User: The target is a VRR-NUC domain-containing protein from Bradyrhizobium.

Target sequence: MPIAKLGRGVRAAGRLTETQIQRAVVLHLRQRGVPGLVFCHCPNGGYRRPTEAAIFKALGVRAGVADLLLWHDGKSFALELKAPGGRPTEAQLAFLADFDEQGGFTAITDDLDRALATLTAWGLLRGKPG

Starting minibinder: DLEELAKKNPKFGRIFSFANDIFGSEGVSTEDIYEFAYKFYKKYGKEKITRKKFAKLAKKLLKQ

Predicted structure:
């Protein structure tokens, strides 16, 4: 292989960002999700003015909610996604601990293939990851 | 097939996900993670296994 093609291959083999991982996970859920799967992304980021933050808190916004919440067959699932080498915050760990204590399935991962393996083991994806 | 077991057995599927979080970040293959999860499930599968309890018992199991 030419050096230029090897360079492209090295770039393609690099680690995905958190956003790239989440976008890919969502695509898999849309394409290969089991019948009846319900899922959503909980957008828990971004600056809010103090009055808006107080309103959202009064309406029940909680820091640390996992990036993806999923439901299927009477079960609930929470998946926290991180950039490679990233660590969950205390708020994220507290949310996952509470979710786990209530019988929910939980996972934290910084890798697309590991995220897909978990979703498969949870029975949420059909077929093999592409 | 341990993947099919996880899909049909929620307790085993949960144990796999706890193992995958811990050992996957260390580069352990998915196949080896399933084997460990199965060993864990055989020994502790009658207990209620939370995320915290898995981490504690998995460390203990690794020392055997």
């Amino acid at each position: 292989m030419p050096i230029a093609k090897l360079g492209r291959g090295v770039r393609a083999a690099g680690r995905l960002t958190e956003t790239q991982i989440q976008r890919a996970v969502v695509l898999h859920l849309r394409q290969r999700g089991v019948p009846g799967l319900v899922f959503c992304h909980c957008p828990n980021g971004g600056y809010r003015r103090p009055t808006e933050a107080a309103i959202f808190k009064a309406l029940g916004v909680r820091a640390g909610v996992a990036d993806l919440l999923l439901w299927h067959d009477g079960k609930s699932f929470a998946l926290e996604l991180k950039a490679p080498g990233g660590r969950p915050t205390e708020a994220q760990l507290a949310f996952l601990a509470d979710f786990d204590e209530q019988g929910g399935f939980t996972a934290i991962t910084d890798d697309l293939d590991r995220a897909l393996a978990t979703l498969t083991a949870w029975g949420l994806l059909r077929g093999k990851p592409g | 097939d341990l993947e099919e077991l996880a899909k049909k057995n929620p307790k085993f599927g949960r144990i796999f996900s706890f193992a995958n979080d811990i050992f996957g970040s260390e580069g352990v293959s998915t196949e080896d993670i399933y084997e460990f999860a199965y060993k864990f499930y055989k020994k502790y599968g009658k207990e209620k296994i939370t995320r915290k309890k898995f981490a504690k018992l998995a460390k203990k199991l690794l020392k055997q």

Model: All structures and outcomes discussed here are computed predictions, not measurements.

User: Would a binder with G13S, F18L and R51M outcompete the starting design for the target?

Model: No, it is predicted to lose by a wide margin. In the starting binder, Arg51 on helix 4 hydrogen-bonds to target Thr106 and Asp100 and rests against Ile108, while binder Gly13 and Phe18 only graze the surface. The variant cannot be placed reliably. Methionine lacks arginine's side-chain hydrogen-bond donors, which may matter, but three changes share the result. The start remains the incumbent.

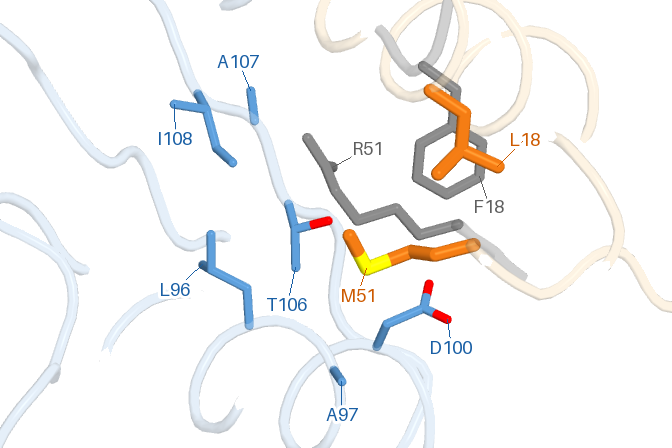
R51M and F18L near target Asp100, Thr106 and Ile108, with old side chains gray, new ones orange and target residues blue. Each close-up shows one of several predicted models, with close polar atoms joined by dashes; the text follows the consensus of the predictions, so the two can differ.

User: In which direction does S17G with R51M shift affinity?

Model: Downward; predicted affinity drops sharply, and the incumbent stays. Binder Ser17, on helix 2, lies against target Trp122 and hydrogen-bonds to it. Glycine removes that side chain and tends to loosen helices, while methionine again removes the polar tip of binder Arg51. Either could explain why no dependable pose emerges.

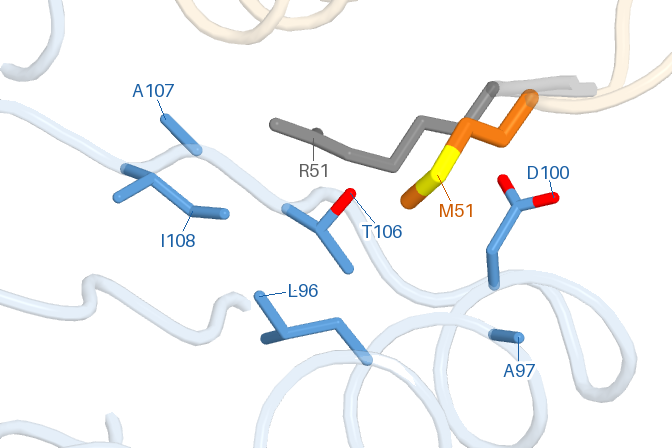
R51M beside target Asp100, Thr106 and Ile108.

User: What's the binding outcome of D21S with I33T?

Model: A predicted reduction, so neither is kept. Like the aspartate before it, binder Ser21 touches target Ile108 and bonds to its backbone, but it gives up Ala107. Binder Arg51 also loses its bond to the backbone of target Thr106. Binder Ile33 has no steady target contact, and its replacement just brushes target Arg114. Threonine might disturb the binder's own packing, though this trial cannot separate the two changes.

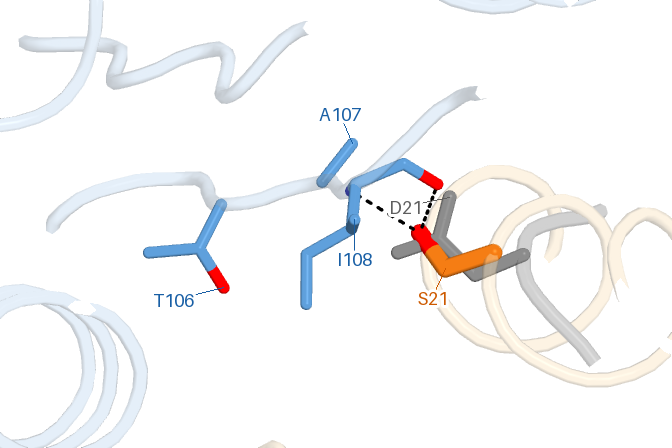
D21S beside target Thr106, Ala107 and Ile108.

User: Would E3L, G13A and N20Q strengthen the binder's grip?

Model: No, they weaken the modelled grip, and the incumbent stands. Binder Asn20 hydrogen-bonds to target Thr118 and the Arg114 backbone, and binder Glu3 leans on target Thr120. Glutamine's extra carbon could push the amide past its partners, and alanine could crowd the spot where binder Gly13 skims target Ala121 and Trp122. Without a trustworthy pose, both remain guesses.

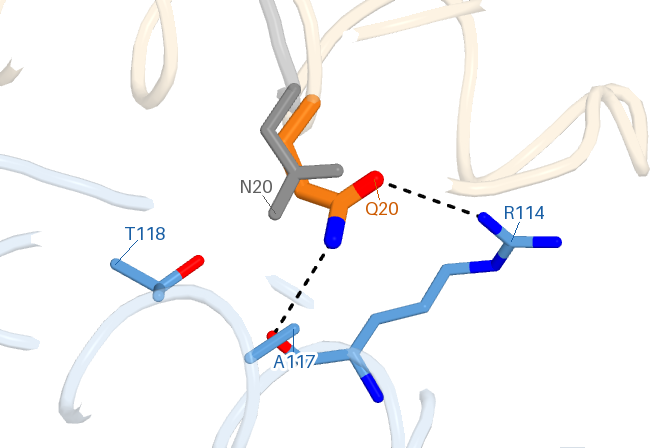
N20Q beside target Arg114, Ala117 and Thr118.

User: Is binding preserved, improved or reduced following R14K and T30I?

Model: Reduced, in the prediction, so both are dropped. Binder Arg14 forms a salt bridge with target Asp100, bonds to the backbones of Gly103 and Gly104, and lies against Phe105. Here lysine keeps only the Phe105 contact. Binder Ile30 gains packing against target Asp113 and Ala117, and binder Leu2 adds contacts too, but these apparently fail to offset the lost polar network.

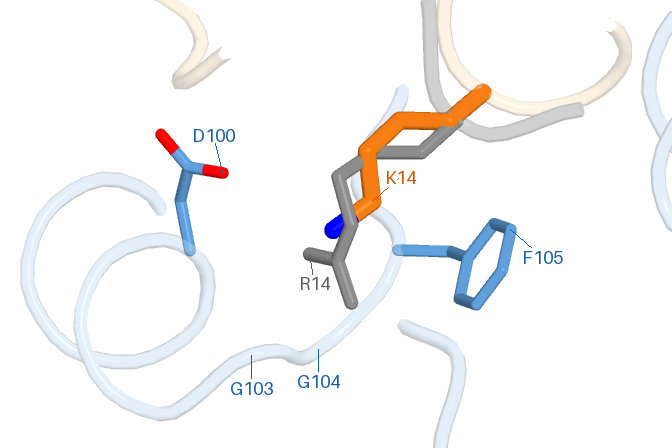
R14K among target Asp100, Gly103, Gly104 and Phe105.

User: How do S17L and F18E look for binding?

Model: Poor; predicted binding deteriorates badly, and the incumbent is unchanged. No convincing bound arrangement appears. Leucine may be too bulky where binder Ser17 meets target Trp122. Binder Phe18 lightly touches target Asp100 and Thr106, so glutamate there could also bring two negative charges together.

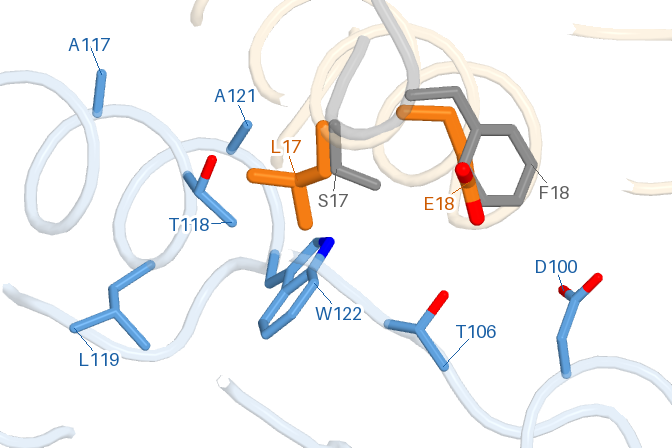
S17L and F18E overlaid on the earlier design's pose, near target Asp100, Thr106 and Trp122.

User: Would the R14E, N20L and R51Y variant outcompete the incumbent?

Model: No, it is expected to lose heavily and is set aside. Three hydrogen-bonding side chains are replaced at once, and the variant's placement is uncertain. Glutamate would face target Asp100 with a like charge, leucine's side chain cannot bond to target Thr118, and tyrosine is unlikely to copy arginine's bonds to target Thr106. Their separate costs are unknown.

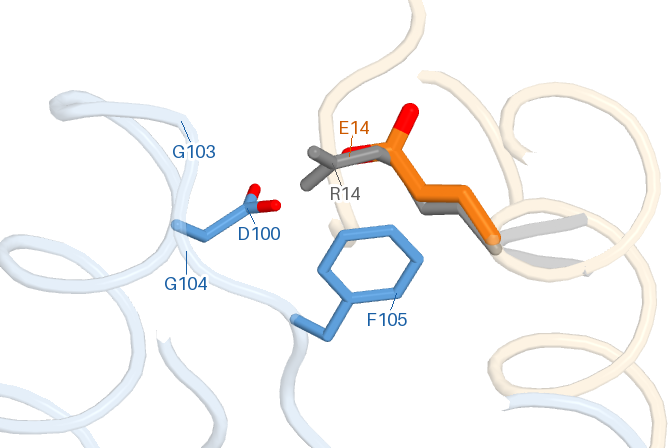
R14E overlaid on the earlier design's pose, near target Asp100, Gly103, Gly104 and Phe105.

User: Predict the direction in which F16M and R51S shift affinity.

Model: Downward; computed affinity falls steeply, so the start still leads. Binder Phe16 covers target Ala117 and Ala121, whose small side chains leave room for a broad ring. Flexible methionine may cover them less well, and serine is probably too short to reach target Thr106 and Ile108 as binder Arg51 does. There is no reliable pose to check either idea against.

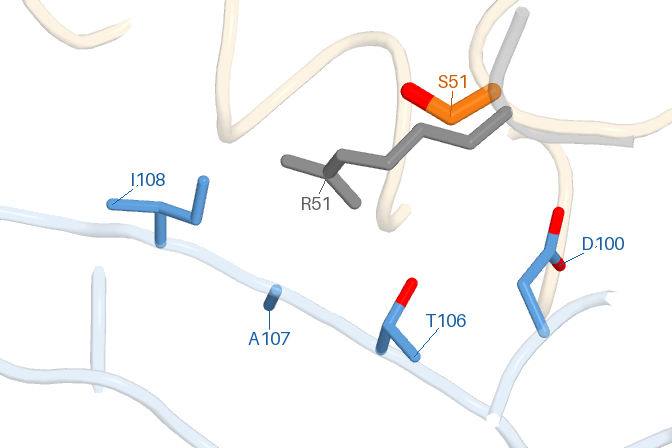
R51S overlaid on the earlier design's pose, near target Asp100, Thr106 and Ile108.

User: What's the binding outcome of R14K with D32K?

Model: A predicted improvement, making this the new incumbent. Binder Lys14 loses the salt bridge to target Asp100, but this time keeps the bonds to Gly103 and Gly104 as well as the Phe105 contact. Binder position 32 has no steady target contact before or after, while binder Lys48 gains a salt bridge to target Glu101. Since R14K loses alongside T30I, its partner change seems to matter, perhaps indirectly through charge.

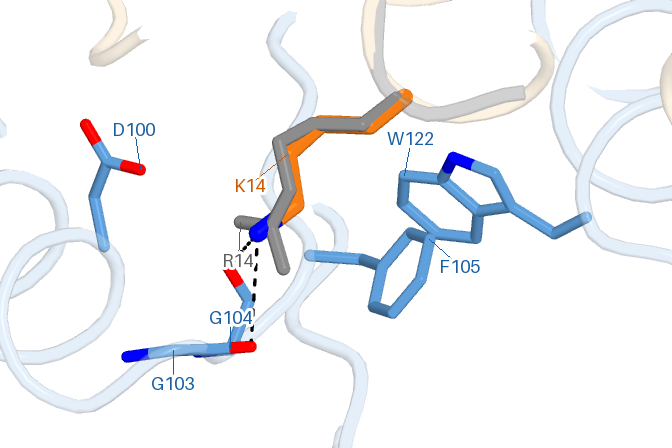
R14K near target Asp100, Gly103, Gly104, Phe105 and Trp122.

User: Would K14R, S17A and F18Y strengthen that design's grip?

Model: Yes, they strengthen predicted binding, and all three carry forward with Lys32. Binder Arg14 regains its salt bridge to target Asp100, and the new tyrosine hydrogen-bonds to that same aspartate, which phenylalanine only grazes. Binder Ala17 gives up serine's hydrogen bond but still sits against target Trp122. Fuller pairing of the aspartate and alanine's preference for helices could both contribute.

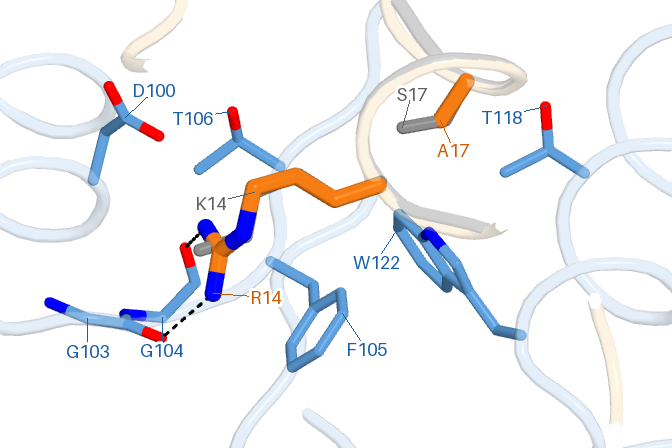
K14R and S17A near target Asp100, Phe105 and Trp122.

User: Is binding preserved, improved or reduced following E3A, G13Q and R14M?

Model: Greatly reduced, by prediction, so the incumbent holds. Methionine cannot supply the charge or side-chain hydrogen bonds that binder Arg14 offers target Asp100, Gly103 and Gly104. Glutamine adds bulk close to target Ala121 and Trp122, and alanine shortens the side chain touching target Thr120. Any of these might explain why the variant has no well-defined position on the target.

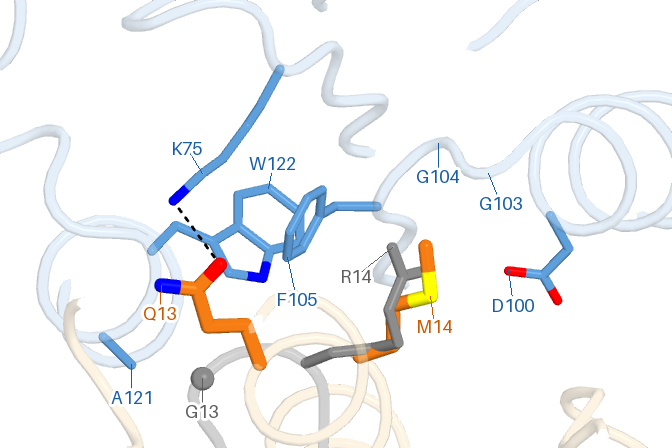
R14M and G13Q near target Asp100, Phe105, Ala121 and Trp122.

User: How do A17G and R51M look for binding?

Model: Poor; modelled binding deteriorates, and neither is adopted. Binder Gly17 only brushes target Trp122, where alanine makes firm contact. Binder Met51 keeps its backbone bond to target Asp100 but leaves Thr106 and Ile108 to lie against Leu96, Ala97 and Asp100. The pose shifts, costing binder Arg14 its salt bridge and binder Asn20 its bond to target Arg114. The contacts gained elsewhere seem not to compensate.

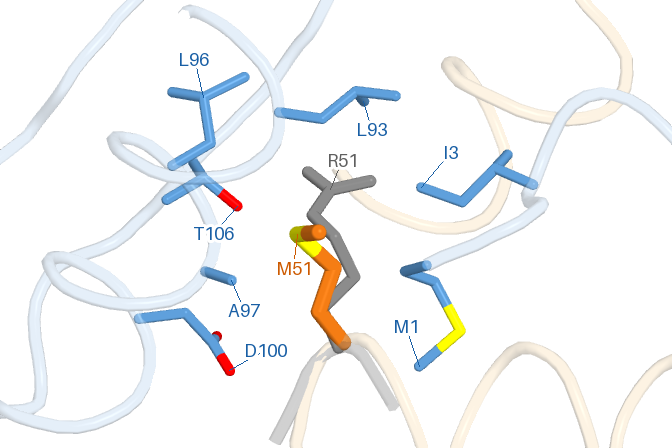
R51M near target Leu96, Ala97, Asp100 and Thr106.

User: Would the N20Y and D21V variant outcompete the incumbent?

Model: No, it is predicted to fall far behind, and the incumbent remains. Binder Asn20 and Asp21 are short polar residues that bond to the target backbone at Arg114 and Ile108, respectively. Tyrosine may not fit, and valine's side chain cannot hydrogen-bond and suits helices poorly. These are inferences from the old contacts, since the variant yields no credible complex.

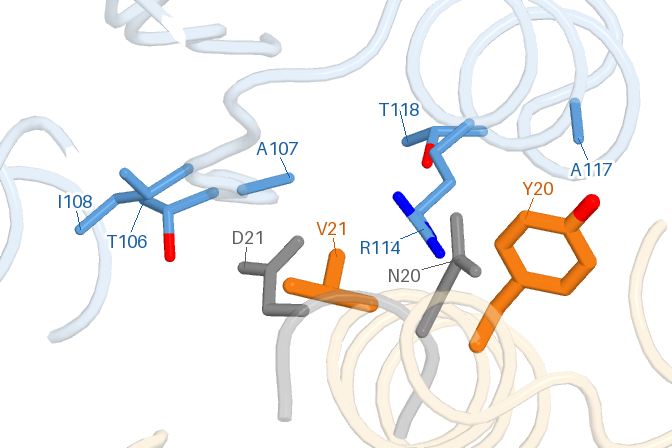
N20Y and D21V near target Ile108, Arg114 and Thr118.

User: In which direction does K7R with D21S shift affinity?

Model: Upward; predicted affinity rises, and this becomes the incumbent. Binder Lys7 only skims target Thr120, Ala121 and Gly123, whereas arginine hydrogen-bonds to the backbone of target Leu125. Binder Ser21 keeps the bond to target Ile108, and the backbone of binder Val28 gains one to target Arg114. Binder Arg51 trades its bond to the target's Thr106 backbone for packing against Asp100. D21S loses when paired with I33T on the starting design, so serine cannot be called beneficial by itself.

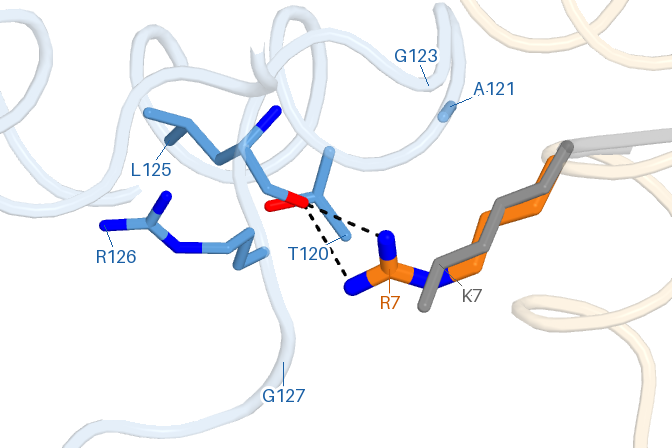
K7R near target Thr120, Gly123 and Leu125.

User: What's the binding outcome of R14K with S21D?

Model: A large predicted reduction, so neither is retained. Binder Lys14 keeps target Gly103 and Phe105 but loses the Asp100 salt bridge and the Gly104 bond. Binder Asp21 recovers contact with target Ala107, while binder Val28 loses its bond to target Arg114. Lysine seems an inconsistent substitute for arginine, but an earlier incumbent carries both Lys14 and Asp21, and the contacts do not fully explain so large a drop.

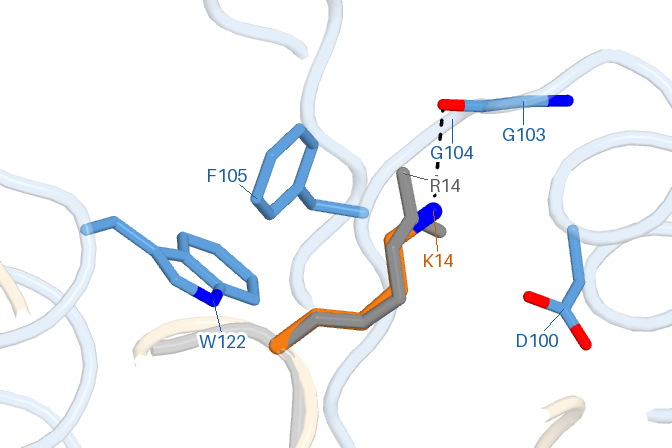
R14K beside target Asp100, Gly103, Gly104 and Phe105.

User: Would R14H and S29D strengthen the grip?

Model: No, they are predicted to weaken it severely, leaving the incumbent in place. Binder His14 still touches target Phe105, but the links to Asp100, Gly103 and Gly104 vanish, plausibly because histidine is shorter and mostly uncharged. In a binder loop, Asp29 loses serine's faint contact with target Arg114. Position 14 looks the likelier cause, though it is not tested alone.

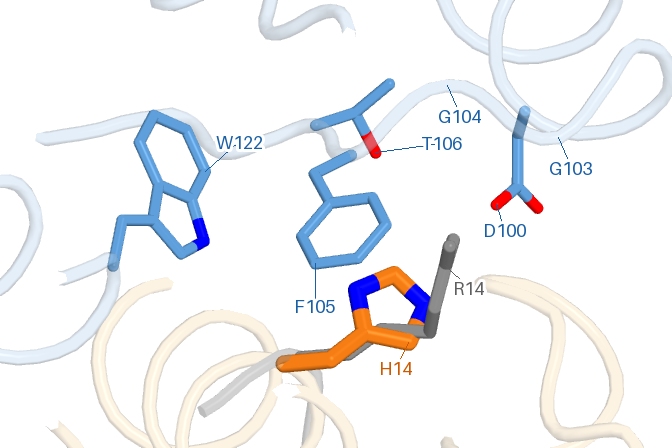
R14H among target Asp100, Gly103, Gly104 and Phe105.

User: Which design is best overall?

Model: The incumbent, carrying K7R, S17A, F18Y, D21S and D32K, is predicted to bind far better than the start.

Its sequence: DLEELARKNPKFGRIFAYANSIFGSEGVSTEKIYEFAYKFYKKYGKEKITRKKFAKLAKKLLKQ

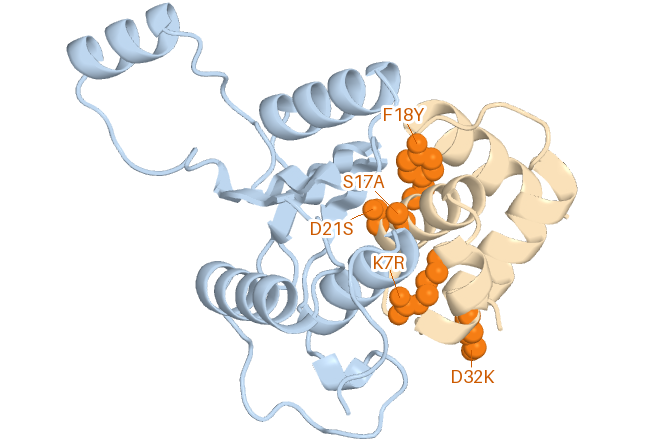
The whole final complex, with the target pale blue, the binder pale orange and side chains that differ from the start as orange spheres.

User: What does this target want from a binder?

Model: The predictions favor a helix that hydrogen-bonds to the target's exposed backbone and engages its Asp100. On binder helix 2, that means arginine at 14 for target Asp100, Gly103 and Gly104, with tyrosine at 18 also reaching Asp100. Short polar side chains suit binder positions 20 and 21: asparagine for target Arg114 and Thr118, and serine or, in some backgrounds, aspartate for target Ile108.

For packing, they favor binder Phe16 over target Ala117 and Ala121, and a small residue such as binder Ala17 against target Trp122. From the flanking helices, binder Arg51 holds target Asp100, Thr106 and Ile108, and binder Arg7 reaches target Leu125.

Because the changes come in groups, each preference is an inference. With that caution, the predictions argue against replacing binder Gly13, Asn20 or Arg51, putting glycine or a bulky residue at 17, placing acids near target Asp100, or giving up the positive charge at binder position 14.